# Fitting a nanobody to D-aminoacyl-tRNA deacylase

An aspartate in a loop, just past the end of a β-strand, is the landmark of this site on D-aminoacyl-tRNA deacylase from Stutzerimonas stutzeri. The site also takes in neighboring strands and part of a helix. All structures and effects on binding described here are computed predictions, not measurements.

Target sequence: MKGLIQRVRHARVEVAGEIVGAIDQGLLVLVGVEREDDQARADKLLHKLLNYRVFGDEQGKMNRSLKDIGGGLLLVSQFTLAADTRSGLRPSFSSAAPPAHGEALYDYLLARARDQHPEVACGRFGAEMQVHLVNDGPVTFLLES

Starting nanobody sequence: AVQLQASGGGFVQPGGSLRLSCAASGFTFSDRNMGWFRQAPGKEREFVSAISASGGSTYYADSVKGRFTISRDNSKNTVYLQMNSLRAEDTATYYCARLTQFPESYKVKESEVGVWGQGTQVTVSS

Predicted starting complex, target first:
Amino acid sequence: MKGLIQRVRHARVEVAGEIVGAIDQGLLVLVGVEREDDQARADKLLHKLLNYRVFGDEQGKMNRSLKDIGGGLLLVSQFTLAADTRSGLRPSFSSAAPPAHGEALYDYLLARARDQHPEVACGRFGAEMQVHLVNDGPVTFLLES
Amino acid sequence: AVQLQASGGGFVQPGGSLRLSCAASGFTFSDRNMGWFRQAPGKEREFVSAISASGGSTYYADSVKGRFTISRDNSKNTVYLQMNSLRAEDTATYYCARLTQFPESYKVKESEVGVWGQGTQVTVSS
């Protein structure tokens, strides 16, 4: 399971001109569910999302996690993140989960995040979304489980 | 620091009206969904109403639908709850909240609210 994380000053998701979810300082995560993904891989990705050290300490070194700063977690489904882009000028989606499987694991990931972290927002699975963010850094990582 | 200050509570007779206000500071108010919750003595805190950042969408608990109206003034960083046709069952401490998620797709839990205001007491008694 892939999570493209961006460290943000703030972020929000709009659907049809309305804000469905918003956070202040924290992580915006684009979630790509792969064909062979399961709940165990979702749990491993979540552990990384909450504990990966991407926030500055008193000396400005990235020694703090999302949990350490009490920041917001914004989970947005992004099936194109599972694309194979290594060949040609067209993406291959052979590794992407079918929509029903992708939605089930995205919903599982979201429920597990809400059980473990105080500030969790989401987009709308399968909707056309406008994602607004200020990347703080910039700092961006592709996390995989 | 994020602050939410609820006011406008008081004593009112059944059938009466009150208007609650919640002044917000420490964040970009026009970018956030807002809500009202309440807690009666000996009961769990329950959802009352939500309003989208634009004010274009509102949501109400069944127990208050048709009697309460949520509104906002983004120029004053304030959310309101107009409470009409008040009943004894509406007696509670009322809390405003800055919402992390708008409740259209699931029930909002306390862990999903993000920030709570201080409460204001509403007492409905003859």
């Amino acid at each position: 399971m892939k999570g493209l994380i961006q460290r943000v000053r703030h972020a929000r998701v709009e659907v049809a001109g309305e804000i469905v979810g918003a956070i202040d300082q924290g992580l915006l995560v684009l979630v790509g569910v792969e064909r062979e993904d399961d709940q165990a891989r979702a749990d491993k990705l979540l552990h990384k999302l909450l504990n990966y050290r991407v926030f500055g300490d008193e000396q400005g070194k990235m020694n703090r996690s999302l949990k350490d700063i009490g920041g917001g977690l914004l989970l947005v489904s992004q099936f194109t993140l599972a694309a194979d882009t290594r060949s040609g000028l067209r993406p291959s989606f052979s590794s992407a989960a079918p929509p029903a499987h992708g939605e089930a694991l995205y919903d599982y990931l979201l429920a597990r995040a809400r059980d473990q972290h105080p500030e969790v927002a989401c987009g709308r699975f399968g909707a056309e979304m406008q994602v607004h963010l200020v990347n703080d850094g910039p700092v961006t990582f592709l996390l995989e489980s | 620091a994020v602050q939410l200050q609820a006011s406008g509570g008081g004593f009112v007779q059944p059938g009466g009206s009150l208007r609650l206000s919640c002044a917000a500071s420490g964040f970009t108010f026009s970018d956030r969904n807002m809500g009202w919750f309440r807690q009666a003595p000996g009961k769990e805190r329950e959802f009352v109403s939500a309003i989208s950042a634009s004010g274009g969408s509102t949501y109400y608990a069944d127990s208050v639908k048709g009697r309460f109206t949520i509104s906002r003034d983004n120029s004053k960083n304030t959310v309101y709850l107009q409470m009409n046709s008040l009943r004894a069952e509406d007696t509670a401490t009322y809390y405003c909240a800055r919402l992390t998620q708008f409740p259209e797709s699931y029930k909002v839990k306390e862990s999903e609210v993000g920030v709570w205001g201080q409460g204001t007491q509403v007492t409905v008694s003859s």

Numbering runs sequentially along each chain, not by an antibody scheme. At the start, binder Arg32 and Arg98 form salt bridges with that aspartate, Asp24. Binder Thr100, Gln101 and Phe102 hydrogen-bond to the target's backbone, while binder Asp31 and Glu104 pair with target Arg12 and Arg124, respectively. Each trial mutates the running best, initially this design, and is compared with it.

## Trial 1: N33I

N33I, in CDR1, is computed to be neutral. Binder Asn33 hydrogen-bonds to the backbone of target Ile19, whereas isoleucine rests against Ile19 and Val20. The nonpolar contact may offset the lost bond, though contacts also shift elsewhere. The mutation is not kept.

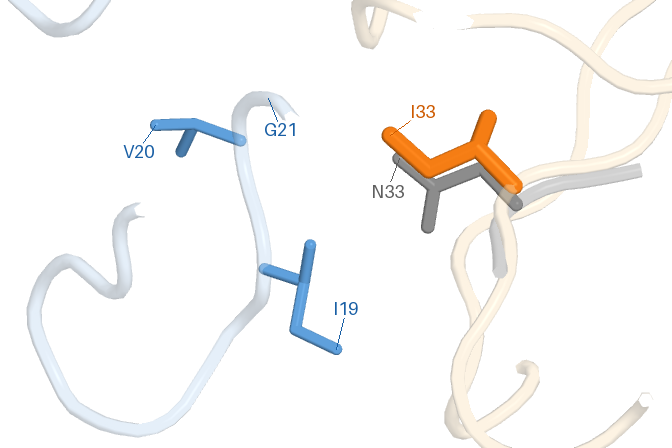
N33I beside target Ile19, Val20 and Gly21, with the old side chain gray, the new one orange and target residues blue. Dashes in these pictures mark polar contacts in a single prediction; some don't hold up in repeat predictions, and the text doesn't count them.

## Trial 2: R32Y

The CDR1 mutation R32Y is computed to be unfavorable. Binder Arg32 lies against target Ala22, bonds to its backbone and pairs with Asp24. With tyrosine, no reliable pose emerges, suggesting that the starting design leans on these interactions. Arg32 stays.

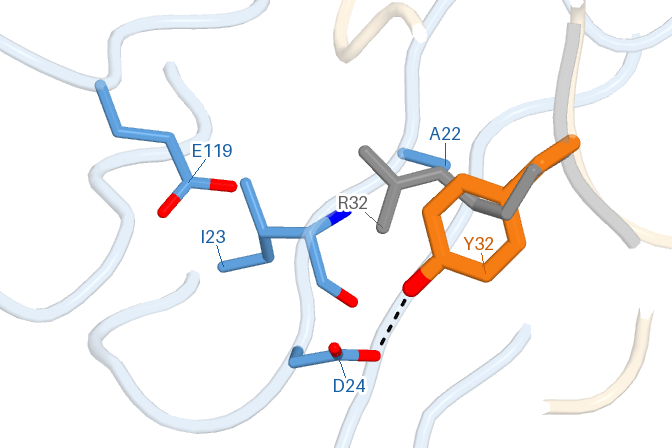
R32Y with target Ala22, Ile23, Asp24 and Glu119.

## Trial 3: S111F

In CDR3, S111F makes no appreciable computed difference. Binder Ser111 only grazes target Pro118, while phenylalanine reaches Arg114 on the helix. The salt bridge from binder Glu104 to target Arg124 disappears, perhaps canceling any gain, and serine is retained.

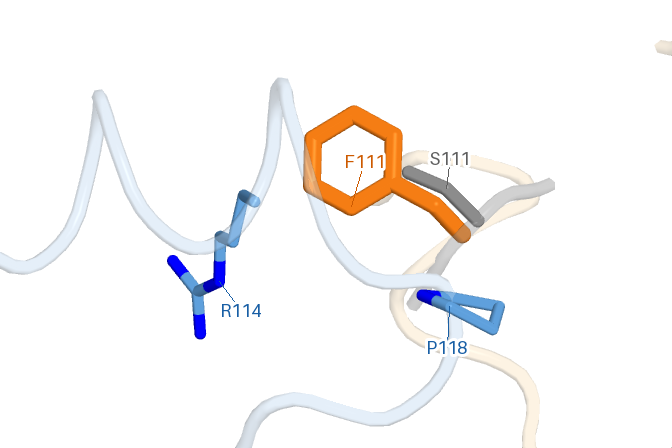
S111F with target Arg114 and Pro118.

## Trial 4: R32Y/S111Y

Together, R32Y and S111Y are computed to be unfavorable. The binder again cannot be placed with confidence, so neither ring can be assigned contacts. Tyrosine at 111 apparently does not make up for removing Arg32, and the pair is discarded.

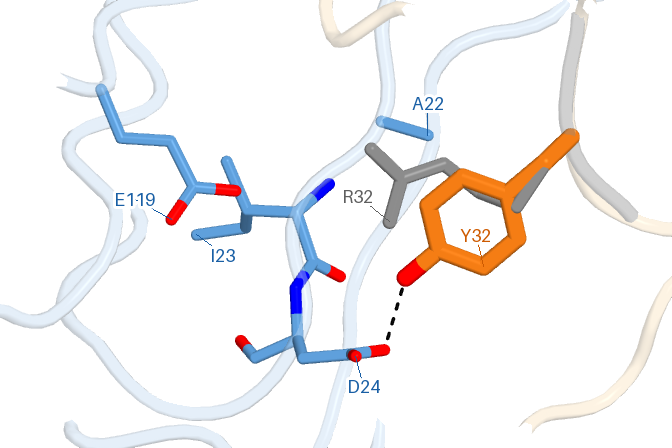
R32Y near target Ala22, Ile23, Asp24 and Glu119.

## Trial 5: R32L/S54H

R32L/S54H is computed to be strongly unfavorable. Leucine cannot reproduce the polar contacts of binder Arg32, and histidine replaces a small CDR2 serine that hydrogen-bonds to target Glu18. The new pose is uncertain, and either mutation could be responsible. The starting design remains the running best.

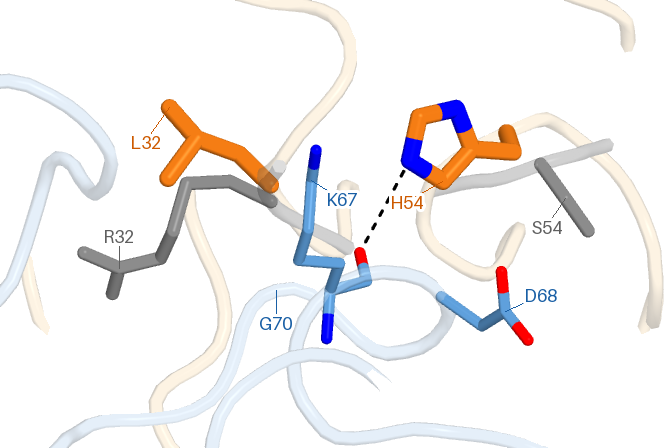
R32L/S54H, with the old binder laid onto the new pose, near target Lys67, Asp68 and Gly70.

## Trial 6: D31Y/F102W

D31Y/F102W is computed to be favorable. In CDR1, Tyr31 gives up the aspartate's salt bridge and lies against target Arg12, whose flat guanidinium group and long stem suit an aromatic partner. In CDR3, Trp102 preserves the backbone hydrogen bond with target Val20 and adds packing there. Either ring may help by burying more surface. Both enter the running best.

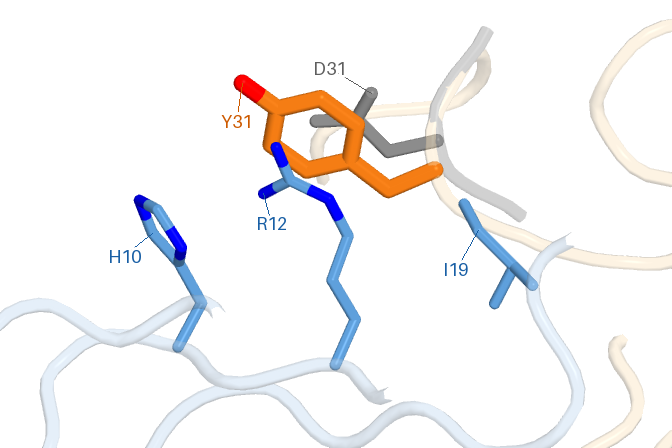
D31Y with target His10, Arg12 and Ile19.

## Trial 7: Y31V/R32V

The computed effect of Y31V/R32V is strongly unfavorable. The binder loses its ring against target Arg12 and its Arg32, which by now pairs with target Glu119 as well as Asp24. No dependable pose remains. Short, branched valines probably cannot reach these partners, and neither is kept.

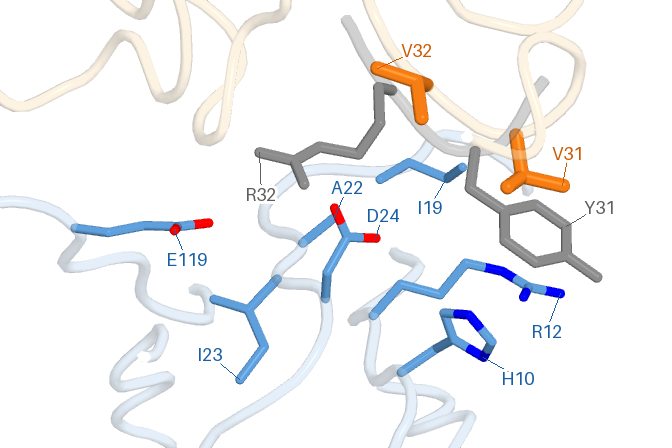
Y31V/R32V with target His10, Arg12, Ala22, Asp24 and Glu119.

## Trial 8: T100H/E104T

The CDR3 pair T100H/E104T is computed to be neutral. His100 reproduces the threonine's contacts, including a bond to target Ala22 that uses only main-chain atoms. Thr104 loses the salt bridge to target Arg124, and binder Arg32 and Arg98 release target Glu119. New contacts, from binder Ser52 to target Glu18 and binder Ser111 to target Arg114, may compensate. The running best is unchanged.

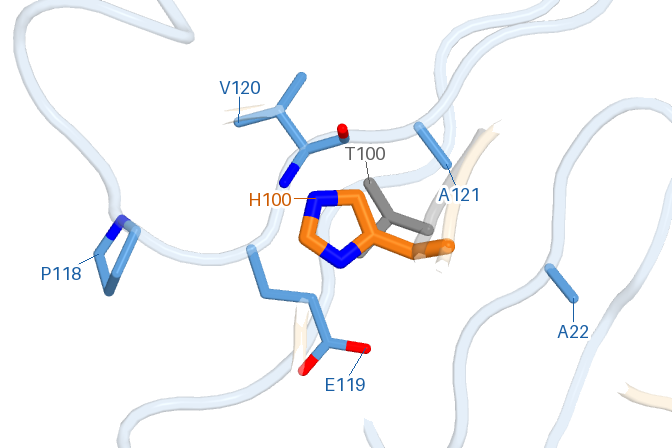
T100H with target Ala22, Glu119, Val120 and Ala121.

## Trial 9: S111Y

On its own, S111Y is computed to make little difference. Serine has no persistent contact here, whereas tyrosine settles against target Arg114. As with phenylalanine, reaching the helix with a ring seems insufficient, and the mutation is set aside.

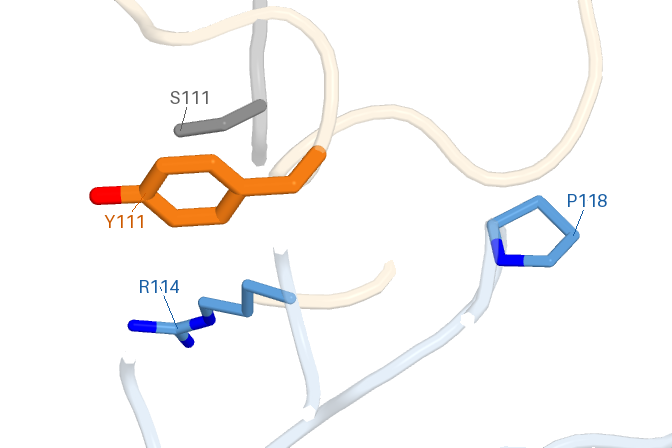
S111Y with target Arg114 and Pro118.

## Trial 10: S111Y/E112D

S111Y combined with E112D is computed to be favorable. Tyr111 again meets target Arg114, and Asp112 forms a salt bridge with that arginine, which the longer glutamate only brushed. The charge is unchanged, so better placement of the carboxylate is the likely reason. Comparison with trial 9 points to Asp112, although it may need Tyr111 beside it. Both are carried forward.

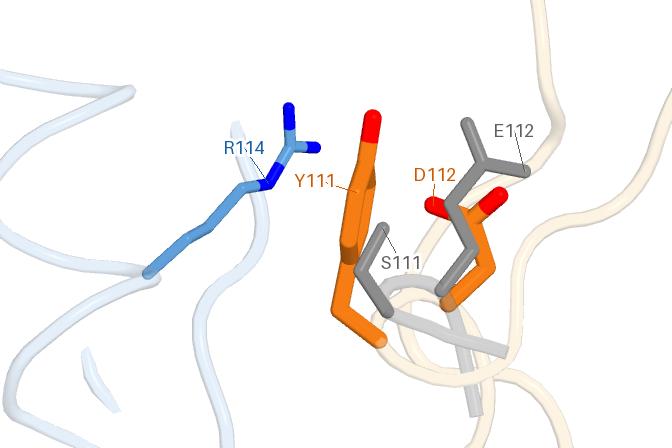
S111Y/E112D with target Arg114.

## Trial 11: Y31F/S57T

For Y31F/S57T, the computed outcome is neutral. Phe31 covers target Arg12 as tyrosine does, suggesting that the ring matters more than the hydroxyl. In CDR2, Thr57 just skims target Glu18, where serine had no lasting contact. Neither is adopted.

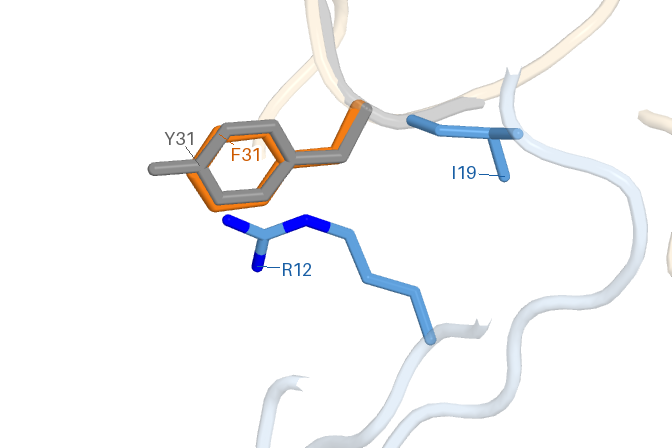
Y31F with target Arg12 and Ile19.

## Trial 12: W102L

W102L is computed to be neutral. Leucine retains both the main-chain hydrogen bond and the packing with target Val20, so an aliphatic side chain appears to serve as well as the indole. The running best keeps Trp102.

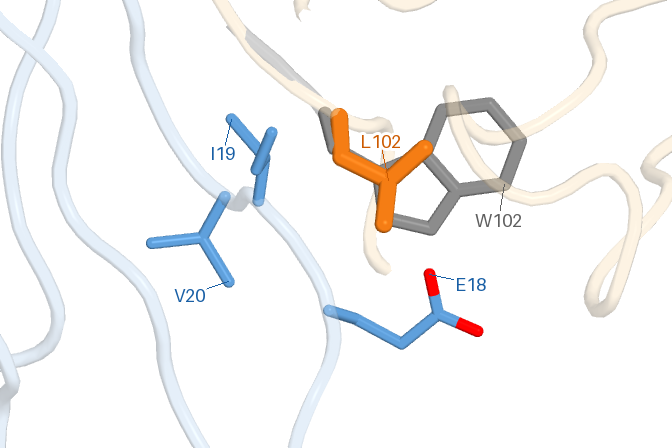
W102L with target Glu18, Ile19 and Val20.

## Trial 13: R32Y

Made on the present running best, R32Y is computed to be favorable. The arginine's salt bridges to target Asp24 and Glu119 go. Instead, Tyr32 fits against target His10, Ala22 and Asp24, hydrogen-bonding to the Asp24 side chain and the backbone of Ile23 and Asp24. Binder Tyr31 also gains contact with His10.

This is the mutation that was unfavorable in trial 2. The changes accepted since then plausibly steady the binder enough for tyrosine to settle in, showing how an outcome can depend on its background. Tyr32 is carried forward.

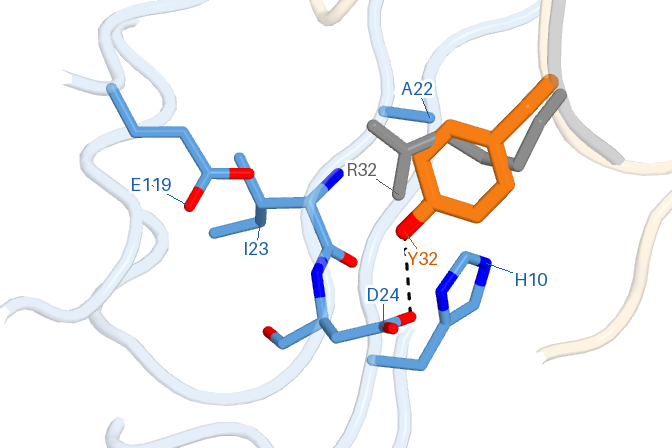
R32Y with target His10, Ala22, Ile23, Asp24 and Glu119.

## Trial 14: Y32H/Q101F

Y32H/Q101F is computed to be strongly unfavorable. His32 still bonds to target Asp24 but lacks tyrosine's bonds to the backbone. Phe101 stays against target Cys122, yet has no amide to replace glutamine's bonds to the backbone of Val20 and Cys122. Binder Thr100 also loses its main-chain bond with target Ala22. Disruption of this network probably explains the result, though the mutations cannot be judged separately. Both are dropped.

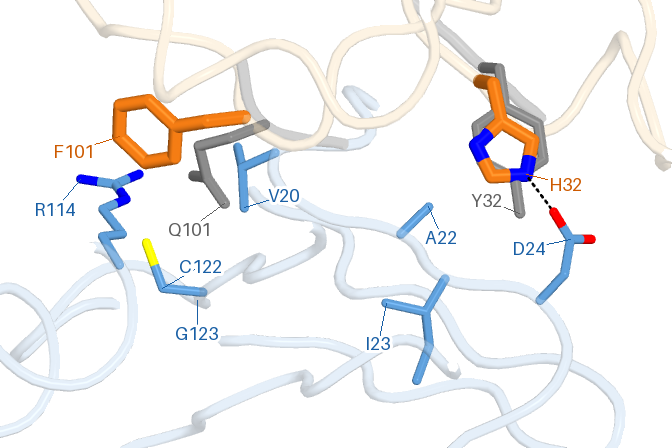
Y32H/Q101F with target Val20, Ala22, Ile23, Asp24 and Cys122.

## Trial 15: Y31D

The reversion Y31D is computed to be strongly unfavorable. Asp31 restores the salt bridge with target Arg12 but loses contact with His10. Neighboring binder Tyr32 also loses its packing on target His10 and Asp24 and its bond to the Ile23 backbone. This single mutation shows the value of Tyr31 in this background, perhaps partly as a support for Tyr32. Tyr31 stays.

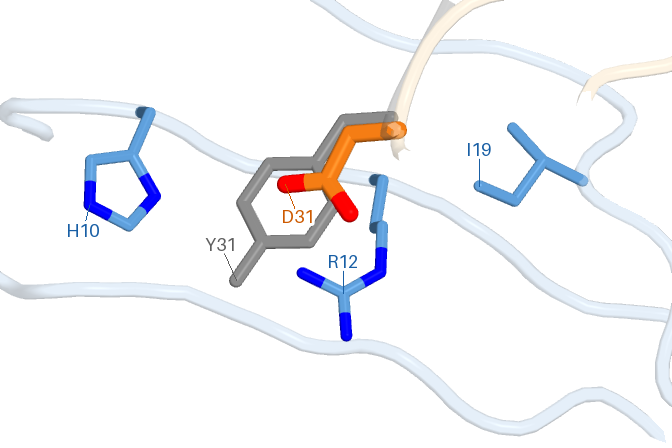
Y31D with target His10, Arg12 and Ile19.

## Trial 16: Y32F

Y32F leaves the computed outcome essentially unchanged. Phenylalanine lacks tyrosine's hydrogen bonds but still lies against target Ala22, Ile23 and Asp24. The ring's fit may therefore count for more than the hydroxyl, although added packing by binder Thr100 and Glu104 could mask a loss. Tyr32 is retained.

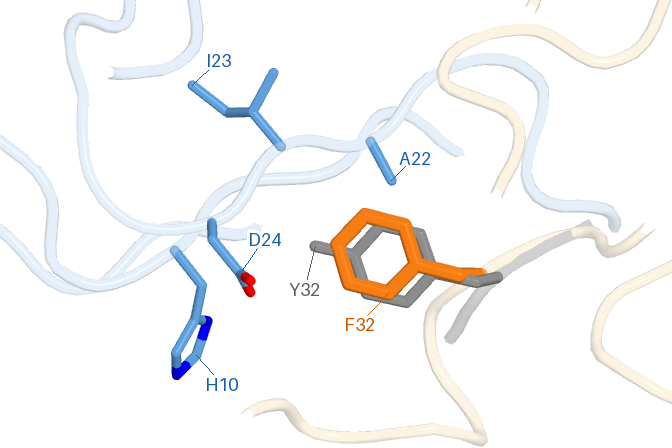
Y32F with target His10, Ala22, Ile23 and Asp24.

## Trial 17: E110L

E110L, in CDR3, is computed to be slightly favorable. Neither glutamate nor leucine makes sustained contact with the target, so the contacts do not explain this small gain. Leu110 joins the running best.

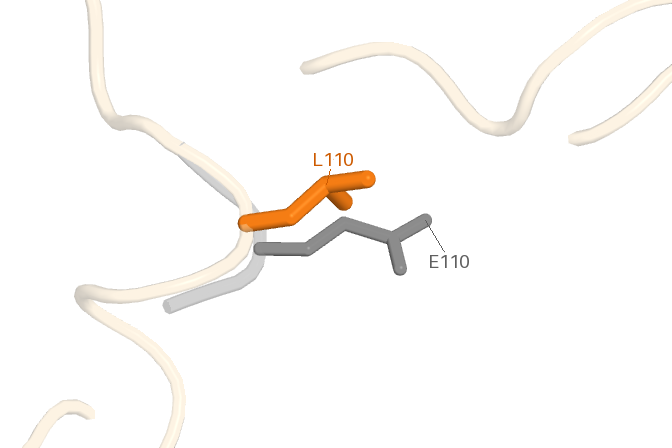
E110L, with no target residue close enough to be drawn.

## The design with D31Y/R32Y/F102W/E110L/S111Y/E112D

The best design overall carries these mutations, and its predicted binding is far more favorable than that of the start, with a confidently modelled interface.

Final nanobody sequence: AVQLQASGGGFVQPGGSLRLSCAASGFTFSYYNMGWFRQAPGKEREFVSAISASGGSTYYADSVKGRFTISRDNSKNTVYLQMNSLRAEDTATYYCARLTQWPESYKVKLYDVGVWGQGTQVTVSS

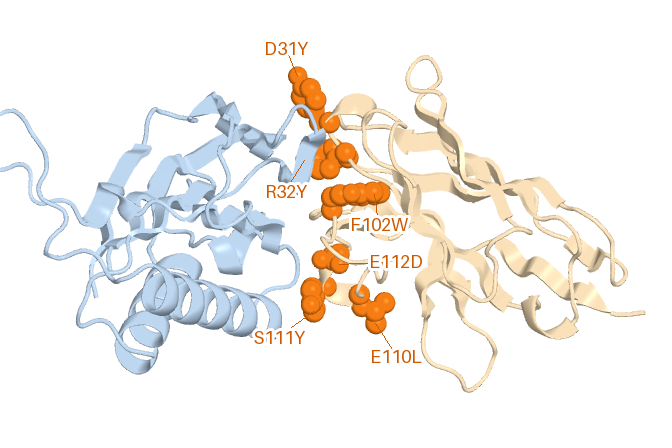
The whole final complex, with the target pale blue, the binder pale orange and the side chains that differ from the start as orange spheres.

## What this target wants from a binder

The predictions favor adjacent aromatic rings at binder positions 31 and 32, the first against target His10 and Arg12 and the second along Ala22 to Asp24. Phenylalanine can stand in for either tyrosine, though both were never replaced by it together. The ring at 32 is favored only after other mutations are in place; in the starting background, arginine does better.

In CDR3, the favored designs hydrogen-bond to the target's strand backbones through positions 100 to 102. Glutamine at 101 supplies a polar side chain for this, while 100 accommodates threonine or histidine and 102 a hydrophobic residue such as tryptophan or leucine. Binder Arg98, never varied, pairs with target Asp24 and Glu119. At the helix, target Arg114 is best served by Tyr111 together with Asp112, since a ring alone brings no clear gain. Leucine at 110 is a slight, unexplained preference.

The predictions argue against aspartate at 31 beside Tyr32. They also discourage aliphatic residues at 31 and 32, and histidine at 32 with phenylalanine at 101, although those warnings rest on combined mutations.